The target is a Myb-like domain-containing protein from Candidatus Woesearchaeota.

Target sequence: MKQRQELIRPWTSEEEDLLRKTYPTTSDEEIRRIFGRSIESIKGKVYRLRIRRDWRVIKEKLSRKTKERWARIKEGQKNTS

Starting antibody Fv, numbered sequentially along each of VH and VL: VH: EVQLVESGGGLVQPGGSLRLSCAASEFTISDNFMSWVRQAPGKGLEWVSVIEVDGKTSYADSVKGRFTISRDSSKNTLYLQMNSLRAEDTAVYYCAREMVILKDKYWGQGTLVTVSS VL: DIQMTQPPSPLFASVGDRVTITCRASQSVGNFRAWYQQKPGKAPKLLIYKPAGDTSGVPSRFSGSGSETEFTLTISSLQPDDFATYYCQQSYSDVWTFGQGTKVEIK

Folding the sequences together gives this model.
């Protein structure tokens, strides 16, 4: 058990509850910002709590962001033309 | 009680440098996302920089290349090294702890940096 | 950068009023949106951070609502202590941004 000398910020029950609510539908980049923790810490906790991704929702969010980015690029091209 | 105390502000000429410090009590700087936010006199809030738990840093475009956020775990202190200072960098600089649970989200009292010839 | 636009200052109101301040983002900020309160001579105070849910230590008269591009701070019954400047913030992108602020002043 010596491997956790660096574990000076244990997970609280409030954080665990929020993780159950948010992890299934929140991307890796977003989830680490919500918790202010490394993605490795989050994924380790998710594994121990047996929390799963809702990949249909995750994929839909990413597709929407891609479409929105493309729309901004096209709008910027019209403004410069 | 959680406290953040900024220091190191003062009057400096354009092109000069300053290092701001933010001493923390009752929590460990390196276990948290820590940020700097500034506010020019009579103006709104402007985010400056964040350092994440894993050491990743991000900067506002207005300071990128000139400012460096860092921390020293042995002193439990956050730093902002400010180089090539400009008049528009004149502001009160706050350090802040970023938390997912808002019970303990804290800002320091701020330290004034004045860049003037 | 994501632009955050608030109503211009000042916003005049009386004690007891329902006050709403709407922030518009130039693009979606997902759930990464927040509201801050600042009084003269003091550091800003976080009121609402959407991902966190319940906000301990903040009076229940403060609430947030809205979408990923247009979201609102509501003060259900303005109290004397609530005359302050309010900022919206996004932390969705790597470059975080605040709105320009909206000062709530006594009518």
């Amino acid at each position: 058990m010596k491997q956790r000398q660096e574990l000076i910020r244990p997970w609280t029950s409030e954080e665990e509850d929020l993780l159950r609510k948010t992890y299934p539908t929140t991307s890796d980049e977003e989830i680490r910002r919500i918790f202010g923790r490394s993605i490795e810490s989050i994924k380790g906790k998710v594994y121990r709590l047996r929390i799963r991704r809702d990949w249909r929702v995750i994929k839909e969010k990413l597709s929407r962001k891609t479409k929105e980015r493309w729309a901004r690029i096209k709008e910027g091209q019209k403004n410069t033309s | 009680e959680v406290q953040l105390v900024e220091s190191g502000g003062g009057l400096v000429q354009p092109g000069g440098s300053l290092r701001l410090s933010c001493a923390a009590s009752e929590f460990t700087i390196s276990d948290n996302f820590m940020s700097w936010v500034r506010q020019a006199p009579g103006k709104g809030l402007e985010w400056v920089s964040v350092i994440e738990v894993d050491g990743k840093t991000s900067y506002a475009d207005s300071v990128k290349g000139r400012f460096t956020i860092s921390r020293d775990s042995s002193k439990n202190t956050l730093y902002l090294q400010m180089n090539s200072l400009r008049a528009e960098d004149t502001a009160v600089y706050y350090c802040a702890r970023e938390m997912v649970i808002l019970k303990d989200k804290y800002w320091g009292q701020g330290t004034l940096v004045t860049v003037s010839s | 950068d994501i632009q955050m636009t608030q109503p211009p200052s000042p916003l005049f109101a009386s004690v007891g009023d329902r006050v709403t301040i709407t922030c518009r983002a130039s693009q979606s900020v997902g759930n990464f949106r927040a509201w801050y309160q600042q009084k003269p001579g003091k550091a800003p105070k976080l009121l609402i951070y959407k991902p966190a849910g319940d906000t301990s230590g903040v009076p229940s008269r403060f609430s947030g609502s809205g979408s990923e591009t247009e979201f609102t701070l509501t003060i259900s019954s303005l109290q004397p202590d609530d005359f302050a400047t309010y900022y919206c913030q996004q932390s969705y992108s790597d470059v975080w941004t605040f709105g320009q602020g909206t000062k709530v002043e006594i009518k």

Nothing here is measured: every structure and every effect on binding is a model's prediction.

## Step 1: VH 28, VL 27 and 94

The first variant is VH T28R + VL Q27W + VL D94Y. VH T28 rests on target I8, VL Q27 grazes target R72, and VL D94 forms a salt bridge with target R33 while lying near the like-charged E29. Relative to the starting design, this variant is predicted to bind worse. It has no reliable modelled pose, so the loss of the salt bridge is only a plausible cause.

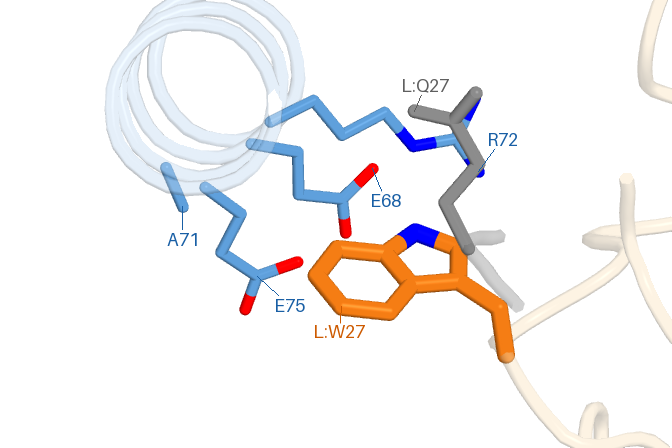
VL Q27W near target E68, R72 and E75, with the old side chain gray, the new one orange and target residues blue. Dashes in these pictures mark polar contacts in a single prediction; a bond that most other predictions lack is treated as absent in the text.

## Step 2: VH 31

VH D31Q changes a residue that lies against target R9 and makes a backbone hydrogen bond to it. The variant is predicted to bind more strongly and becomes the parent, the design on which further substitutions are made. Glutamine keeps both contacts, so they do not explain the gain. Apparently this position needs no negative charge, even beside an arginine.

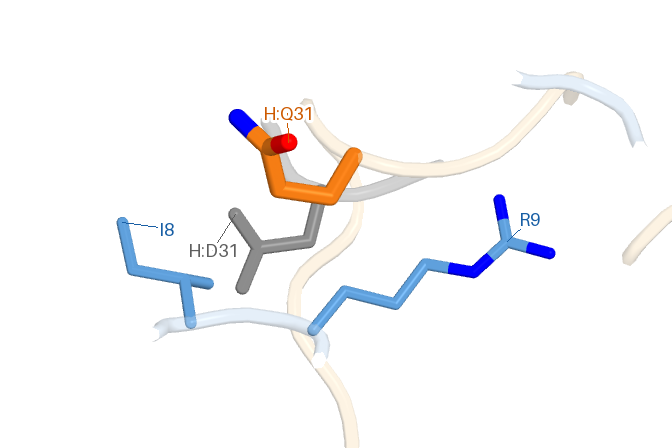
VH D31Q beside target I8 and R9.

## Step 3: VH 100 and 101, VL 29

Next comes VH V100L + VH I101Y + VL V29I. In CDR-H3, V100 sits on target I34 and F35, and I101 on target E14, E15 and L18; VL V29 has no lasting contact. These substitutions yield a looser predicted binder. VH Y101 hydrogen-bonds to target E15, but VH L100 only brushes R33 and I34, suggesting that the bulkier loop gives up hydrophobic packing.

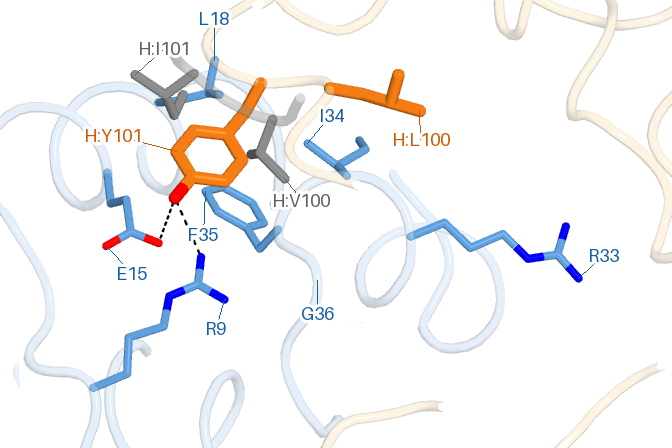
VH V100L + I101Y among target E15, L18, I34 and F35.

## Step 4: VH 31 and 33, VL 49

In VH Q31I + VH F33K + VL Y49F, the outgoing glutamine contacts target R9, the phenylalanine covers target G36, and the framework tyrosine skims target R33 and I34. Under these substitutions, predicted binding is far worse, and no dependable pose emerges. Glycine leaves backbone exposed for a flat ring to lie on, a role that a flexible, charged lysine may fill poorly.

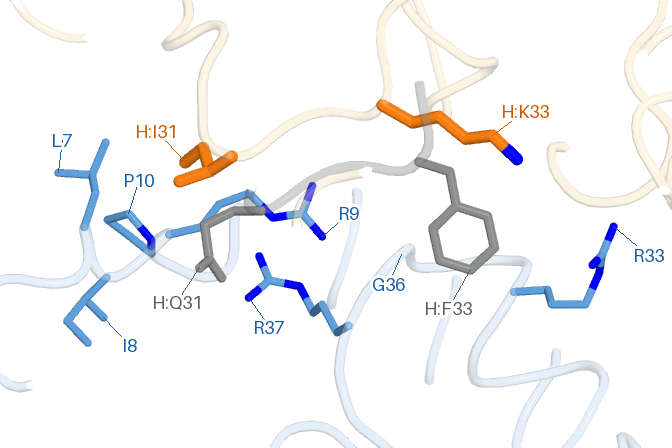
VH Q31I + F33K near target R9, R33 and G36.

## Step 5: VH 33 and 53, VL 92

VH F33R + VH V53Y + VL Y92N replaces the ring on target G36, a valine at its edge, and a tyrosine that hydrogen-bonds to target R33 and E68. Relative to the parent, the variant is expected to bind far worse. Its placement is uncertain, but an arginine at VH 33 might be repelled by target R32, R33 and R37.

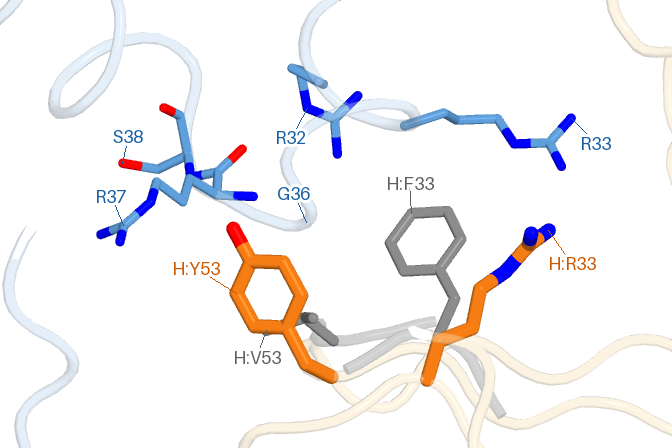
VH F33R + V53Y near target R32, R33, G36 and R37.

## Step 6: VH 53 and 99, VL 27

This step tries VH V53L + VH M99I + VL Q27W. The old VH residues lightly touch target G36 and I34, respectively, and in this parent VL Q27 hydrogen-bonds to target R72. The variant is predicted to bind far less strongly. No trustworthy pose shows why. VL Q27W also appears in step 1, but neither step isolates it.

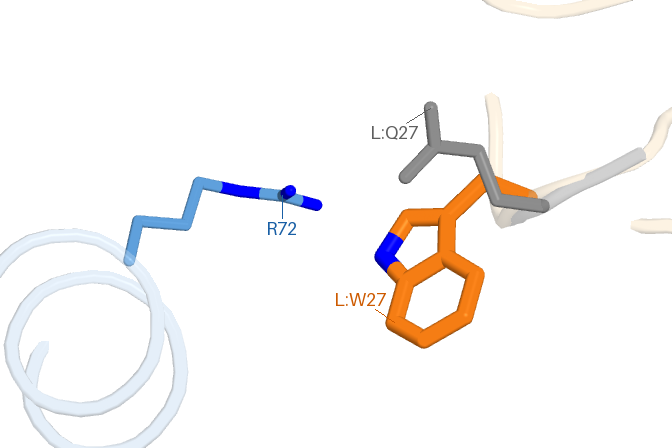
VL Q27W beside target R72, with the variant laid onto the parent's pose.

## Step 7: VH 32 and 54, VL 30

In VH N32Y + VH D54E + VL G30K, only the outgoing asparagine has a steady contact, against target R9. The set yields a tighter predicted binder and becomes the parent.

VH Y32 stays on target R9, and VH Q31 gains a hydrogen bond to that residue's backbone. VH E54 forms a salt bridge with target R32 and meets S38, despite approaching the acidic E40, while VL K30 grazes target E30. Glutamate's extra reach plausibly helps, though the three substitutions share the credit.

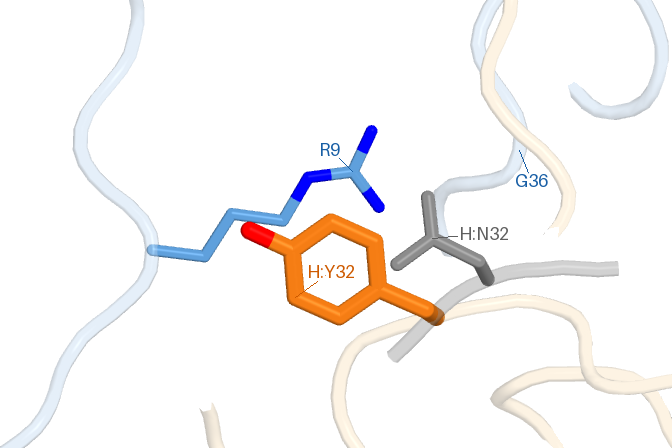
VH N32Y with target R9 and G36.

## Step 8: VH 100 and 101, VL 31

VH V100L + VH I101Y + VL N31I revisits the valine on target I34 and F35 and the isoleucine on target E14, E15 and L18; VL N31 has no regular partner. With these substitutions, modelled binding is worse. VH Y101 hydrogen-bonds to target R9 and E15, and VL I31 brushes target I34, but VH L100 loses steady contact. As in step 3, new hydrogen bonds seem not to repay the lost packing.

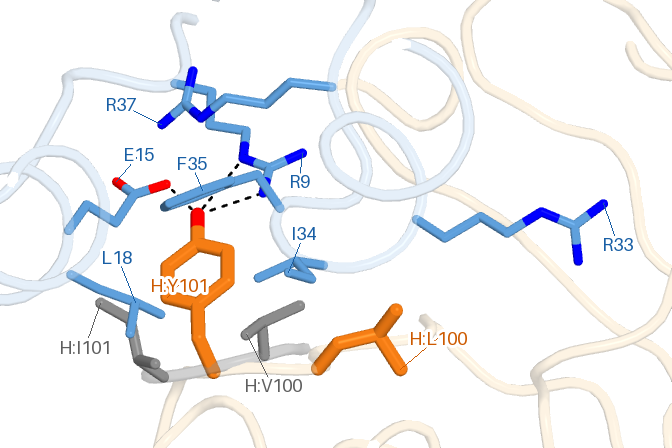
VH V100L + I101Y near target R9, E15, L18, I34 and F35.

## Step 9: VH 33, 53 and 100

VH F33Y + V53S + V100N alters the ring over target G36, a valine skimming target G36 and S38, and the valine on target I34 and F35. Relative to the parent, it is predicted to bind far worse. The pose is unresolved, but all three substitutions add polarity, which may make these side chains costlier to bury.

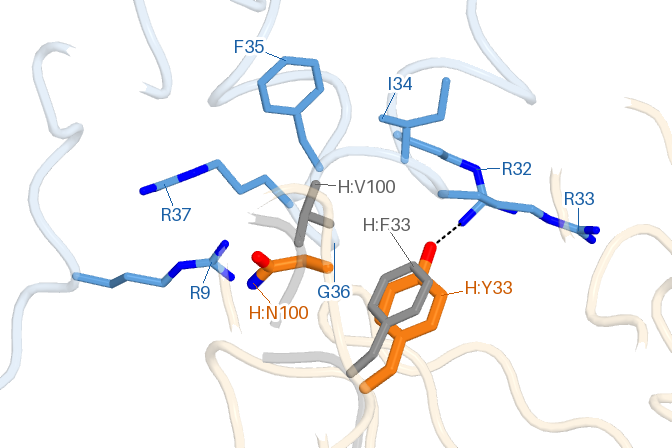
VH F33Y + V100N near target I34, F35 and G36.

## Step 10: VH 99, 100 and 101

VH M99G + V100L + I101Y changes consecutive CDR-H3 residues. The methionine has no steady contact, the valine meets target I34 and F35, and the isoleucine meets target E14, E15 and L18. This variant is predicted to bind more strongly and becomes the parent.

VH L100 now spans target L18, I34 and F35, and VH Y101 leans on target E14. VL K30 gains a salt bridge with target E30, while VH Q31 loses packing against target I8. Comparison with steps 3 and 8 suggests that glycine gives the loop the room or flexibility to seat its larger neighbours, although those variants also carry VL substitutions.

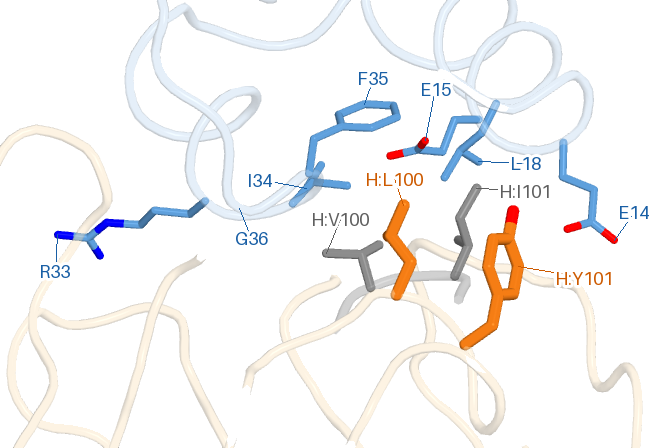
VH V100L + I101Y with target E14, L18, I34 and F35.

## Step 11: VH 103, VL 32 and 94

In VH K103M + VL F32H + VL D94E, the old lysine and aspartate form salt bridges with target E14 and R33, respectively, and the phenylalanine covers target E30, R33 and I34. Together they yield a far looser predicted binder.

The pose shifts. VH M103 touches target E14 without pairing charges, VL H32 holds only target E30, and VL E94 scarcely meets target R33. The VL K30 salt bridge goes too, so lost charge pairs and reduced packing probably both contribute.

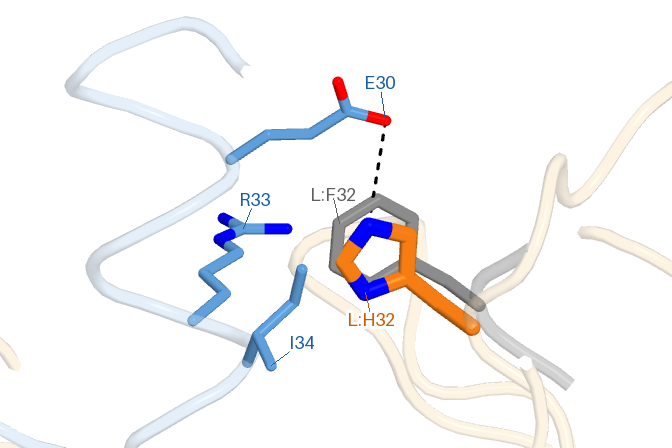
VL F32H beside target E30, R33 and I34.

## Step 12: VH 100, VL 32 and 93

VH L100N + VL F32Q + VL S93W replaces the leucine on target L18, I34 and F35, the ring on target E30, R33 and I34, and a serine grazing R33. Under these substitutions, computed binding is worse. VH N100 hydrogen-bonds to target E15 but leaves L18 and I34, VL Q32 retains only target I34, and VL W93 makes glancing contacts. New polar contacts elsewhere apparently cannot offset the thinner hydrophobic cover and a lost VL K30 salt bridge.

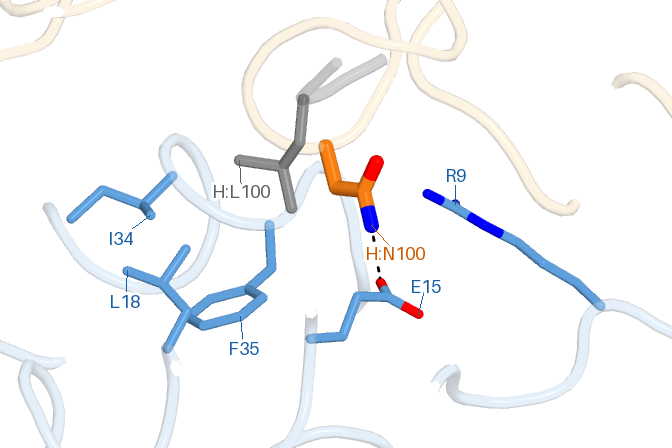
VH L100N among target E15, L18, I34 and F35.

## Step 13: VH 28 and 33, VL 52

Next is VH T28N + VH F33S + VL A52K. The threonine hydrogen-bonds to the backbone of target L7, the phenylalanine lies on target G36, and the alanine just reaches target L18. Relative to the parent, the variant is expected to bind far worse. Both new VH residues merely skim their partners, and VL K52 finds none. Serine is probably too small to stand in for the ring.

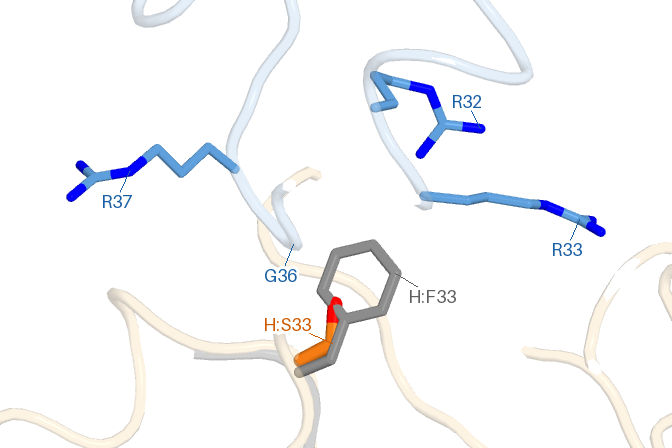
VH F33S near target R32, R33, G36 and R37.

## Step 14: VH 33, 54 and 101

VH F33W + E54D + Y101I enlarges the ring on target G36 and restores two starting residues. The outgoing glutamate engages target R32, S38 and the I39 backbone, and the tyrosine target E14. The variant is predicted to bind far less strongly. VH W33 spreads over target R32, R33 and G36, but VH D54 and I101 lose contact. Aspartate seems too short, consistent with step 7.

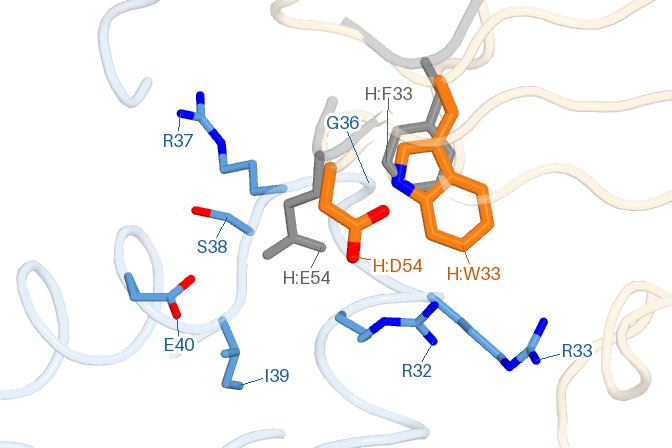
VH F33W + E54D near target R32, G36, S38 and I39.

## Step 15: VL 92

VL Y92K changes a residue whose backbone hydrogen-bonds to target R33. It yields a binder predicted to be about equivalent to the parent, and is not carried forward. The bond persists, and VH Q31 gains one to the backbone of target L7. A contact made through the backbone can survive a side-chain swap, which likely explains the tolerance.

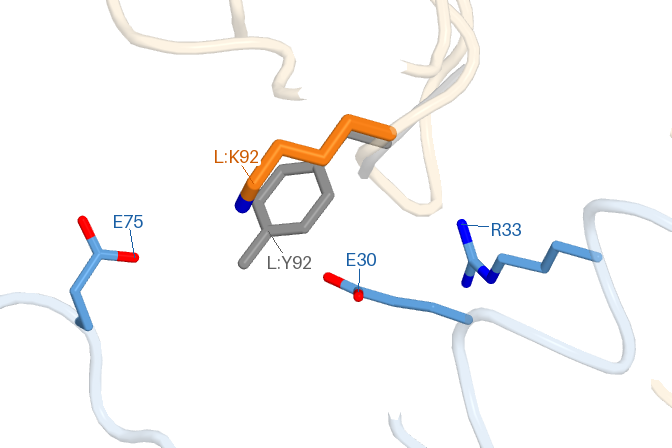
VL Y92K with target E30, R33 and E75.

## Step 16: VH 100 and 101, VL 91

VH L100F + VH Y101V + VL S91D changes the leucine across target L18, I34 and F35, the tyrosine on target E14, and a serine at the fringe of target R33. Here predicted binding is worse. VH F100 keeps the leucine's partners and adds target E15, but VH V101 loses contact and VL D91 only grazes target R33. Losing the tyrosine's packing may outweigh any gain.

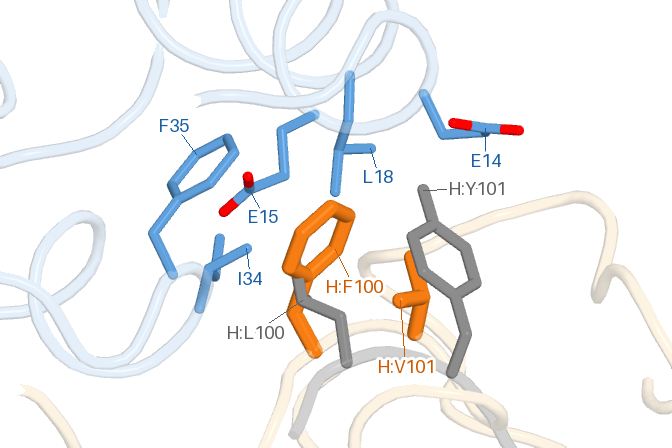
VH L100F + Y101V among target E14, E15, L18, I34 and F35.

## Step 17: VH 32 and 100, VL 92

In VH Y32T + VH L100W + VL Y92Q, the old residues contact target R9, the target's L18, I34 and F35 patch, and target R33, in that order. Relative to the parent, modelled binding is far worse. All those contacts survive, VH W100 adds a hydrogen bond to the target I34 backbone, and VH Y101 moves from target E14 to E15. The contacts do not explain so large a drop, though tryptophan may crowd the loop.

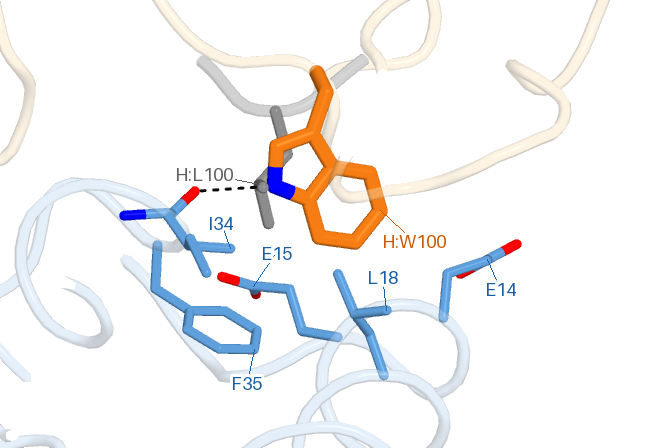
VH L100W with target E14, E15, L18, I34 and F35.

## Step 18: VH 33 and 103, VL 92

VH F33W + VH K103A + VL Y92D replaces the ring on target G36, the lysine paired with target E14, and the tyrosine bonded to target R33. The variant is predicted to bind far less strongly. VH W33 covers target R33 and G36, and VL D92 keeps its backbone bond, but the salt bridges to target E14 and E30 disappear. Their loss, shared with step 11, is a likely contributor.

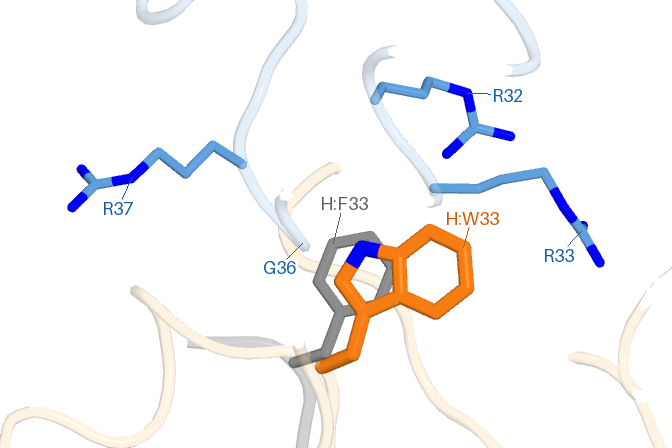
VH F33W beside target R32, R33, G36 and R37.

## What the target asks of a binder

The best design is that of step 10, predicted to bind far better than the start, with moderate confidence in its modelled interface. It carries VH D31Q + N32Y + D54E + M99G + V100L + I101Y and VL G30K.

Final sequence: VH: EVQLVESGGGLVQPGGSLRLSCAASEFTISQYFMSWVRQAPGKGLEWVSVIEVEGKTSYADSVKGRFTISRDSSKNTLYLQMNSLRAEDTAVYYCAREGLYLKDKYWGQGTLVTVSS VL: DIQMTQPPSPLFASVGDRVTITCRASQSVKNFRAWYQQKPGKAPKLLIYKPAGDTSGVPSRFSGSGSETEFTLTISSLQPDDFATYYCQQSYSDVWTFGQGTKVEIK

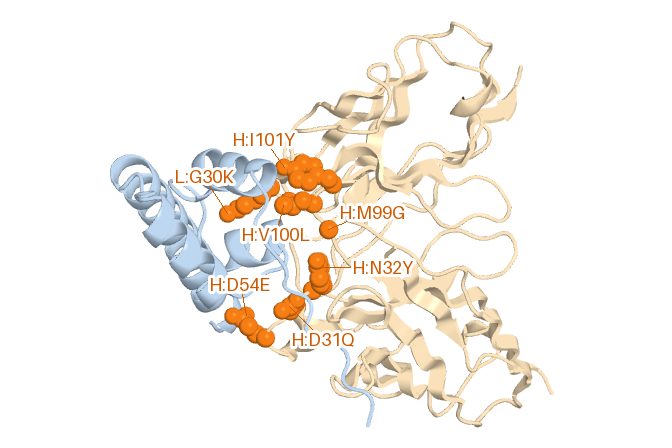
The final complex, with the target pale blue, the binder pale orange and side chains that differ from the start as orange spheres.

The predictions favor a hydrophobic centre of well-matched size: leucine at VH 100 on target L18, I34 and F35, flanked by VH G99 and Y101, with VL F32 and P51 also covering target I34. They favor phenylalanine at VH 33 over target G36. Every variant replacing it fares far worse, though each carries other substitutions too.

Around that centre, they favor complementary charges with enough reach: VH E52 and E54 for target R32, VL D94 for target R33, VH K103 for target E14, and VL K30 for target E30. Neutral VH Q31 and Y32 suit target R9, while VL 92 accepts tyrosine or lysine.

Most of this evidence comes from combined substitutions, but it argues against making the centre polar, breaking the salt bridges, placing tryptophan at VH 33 or 100, or enlarging VH 100 and 101 without the neighbouring glycine.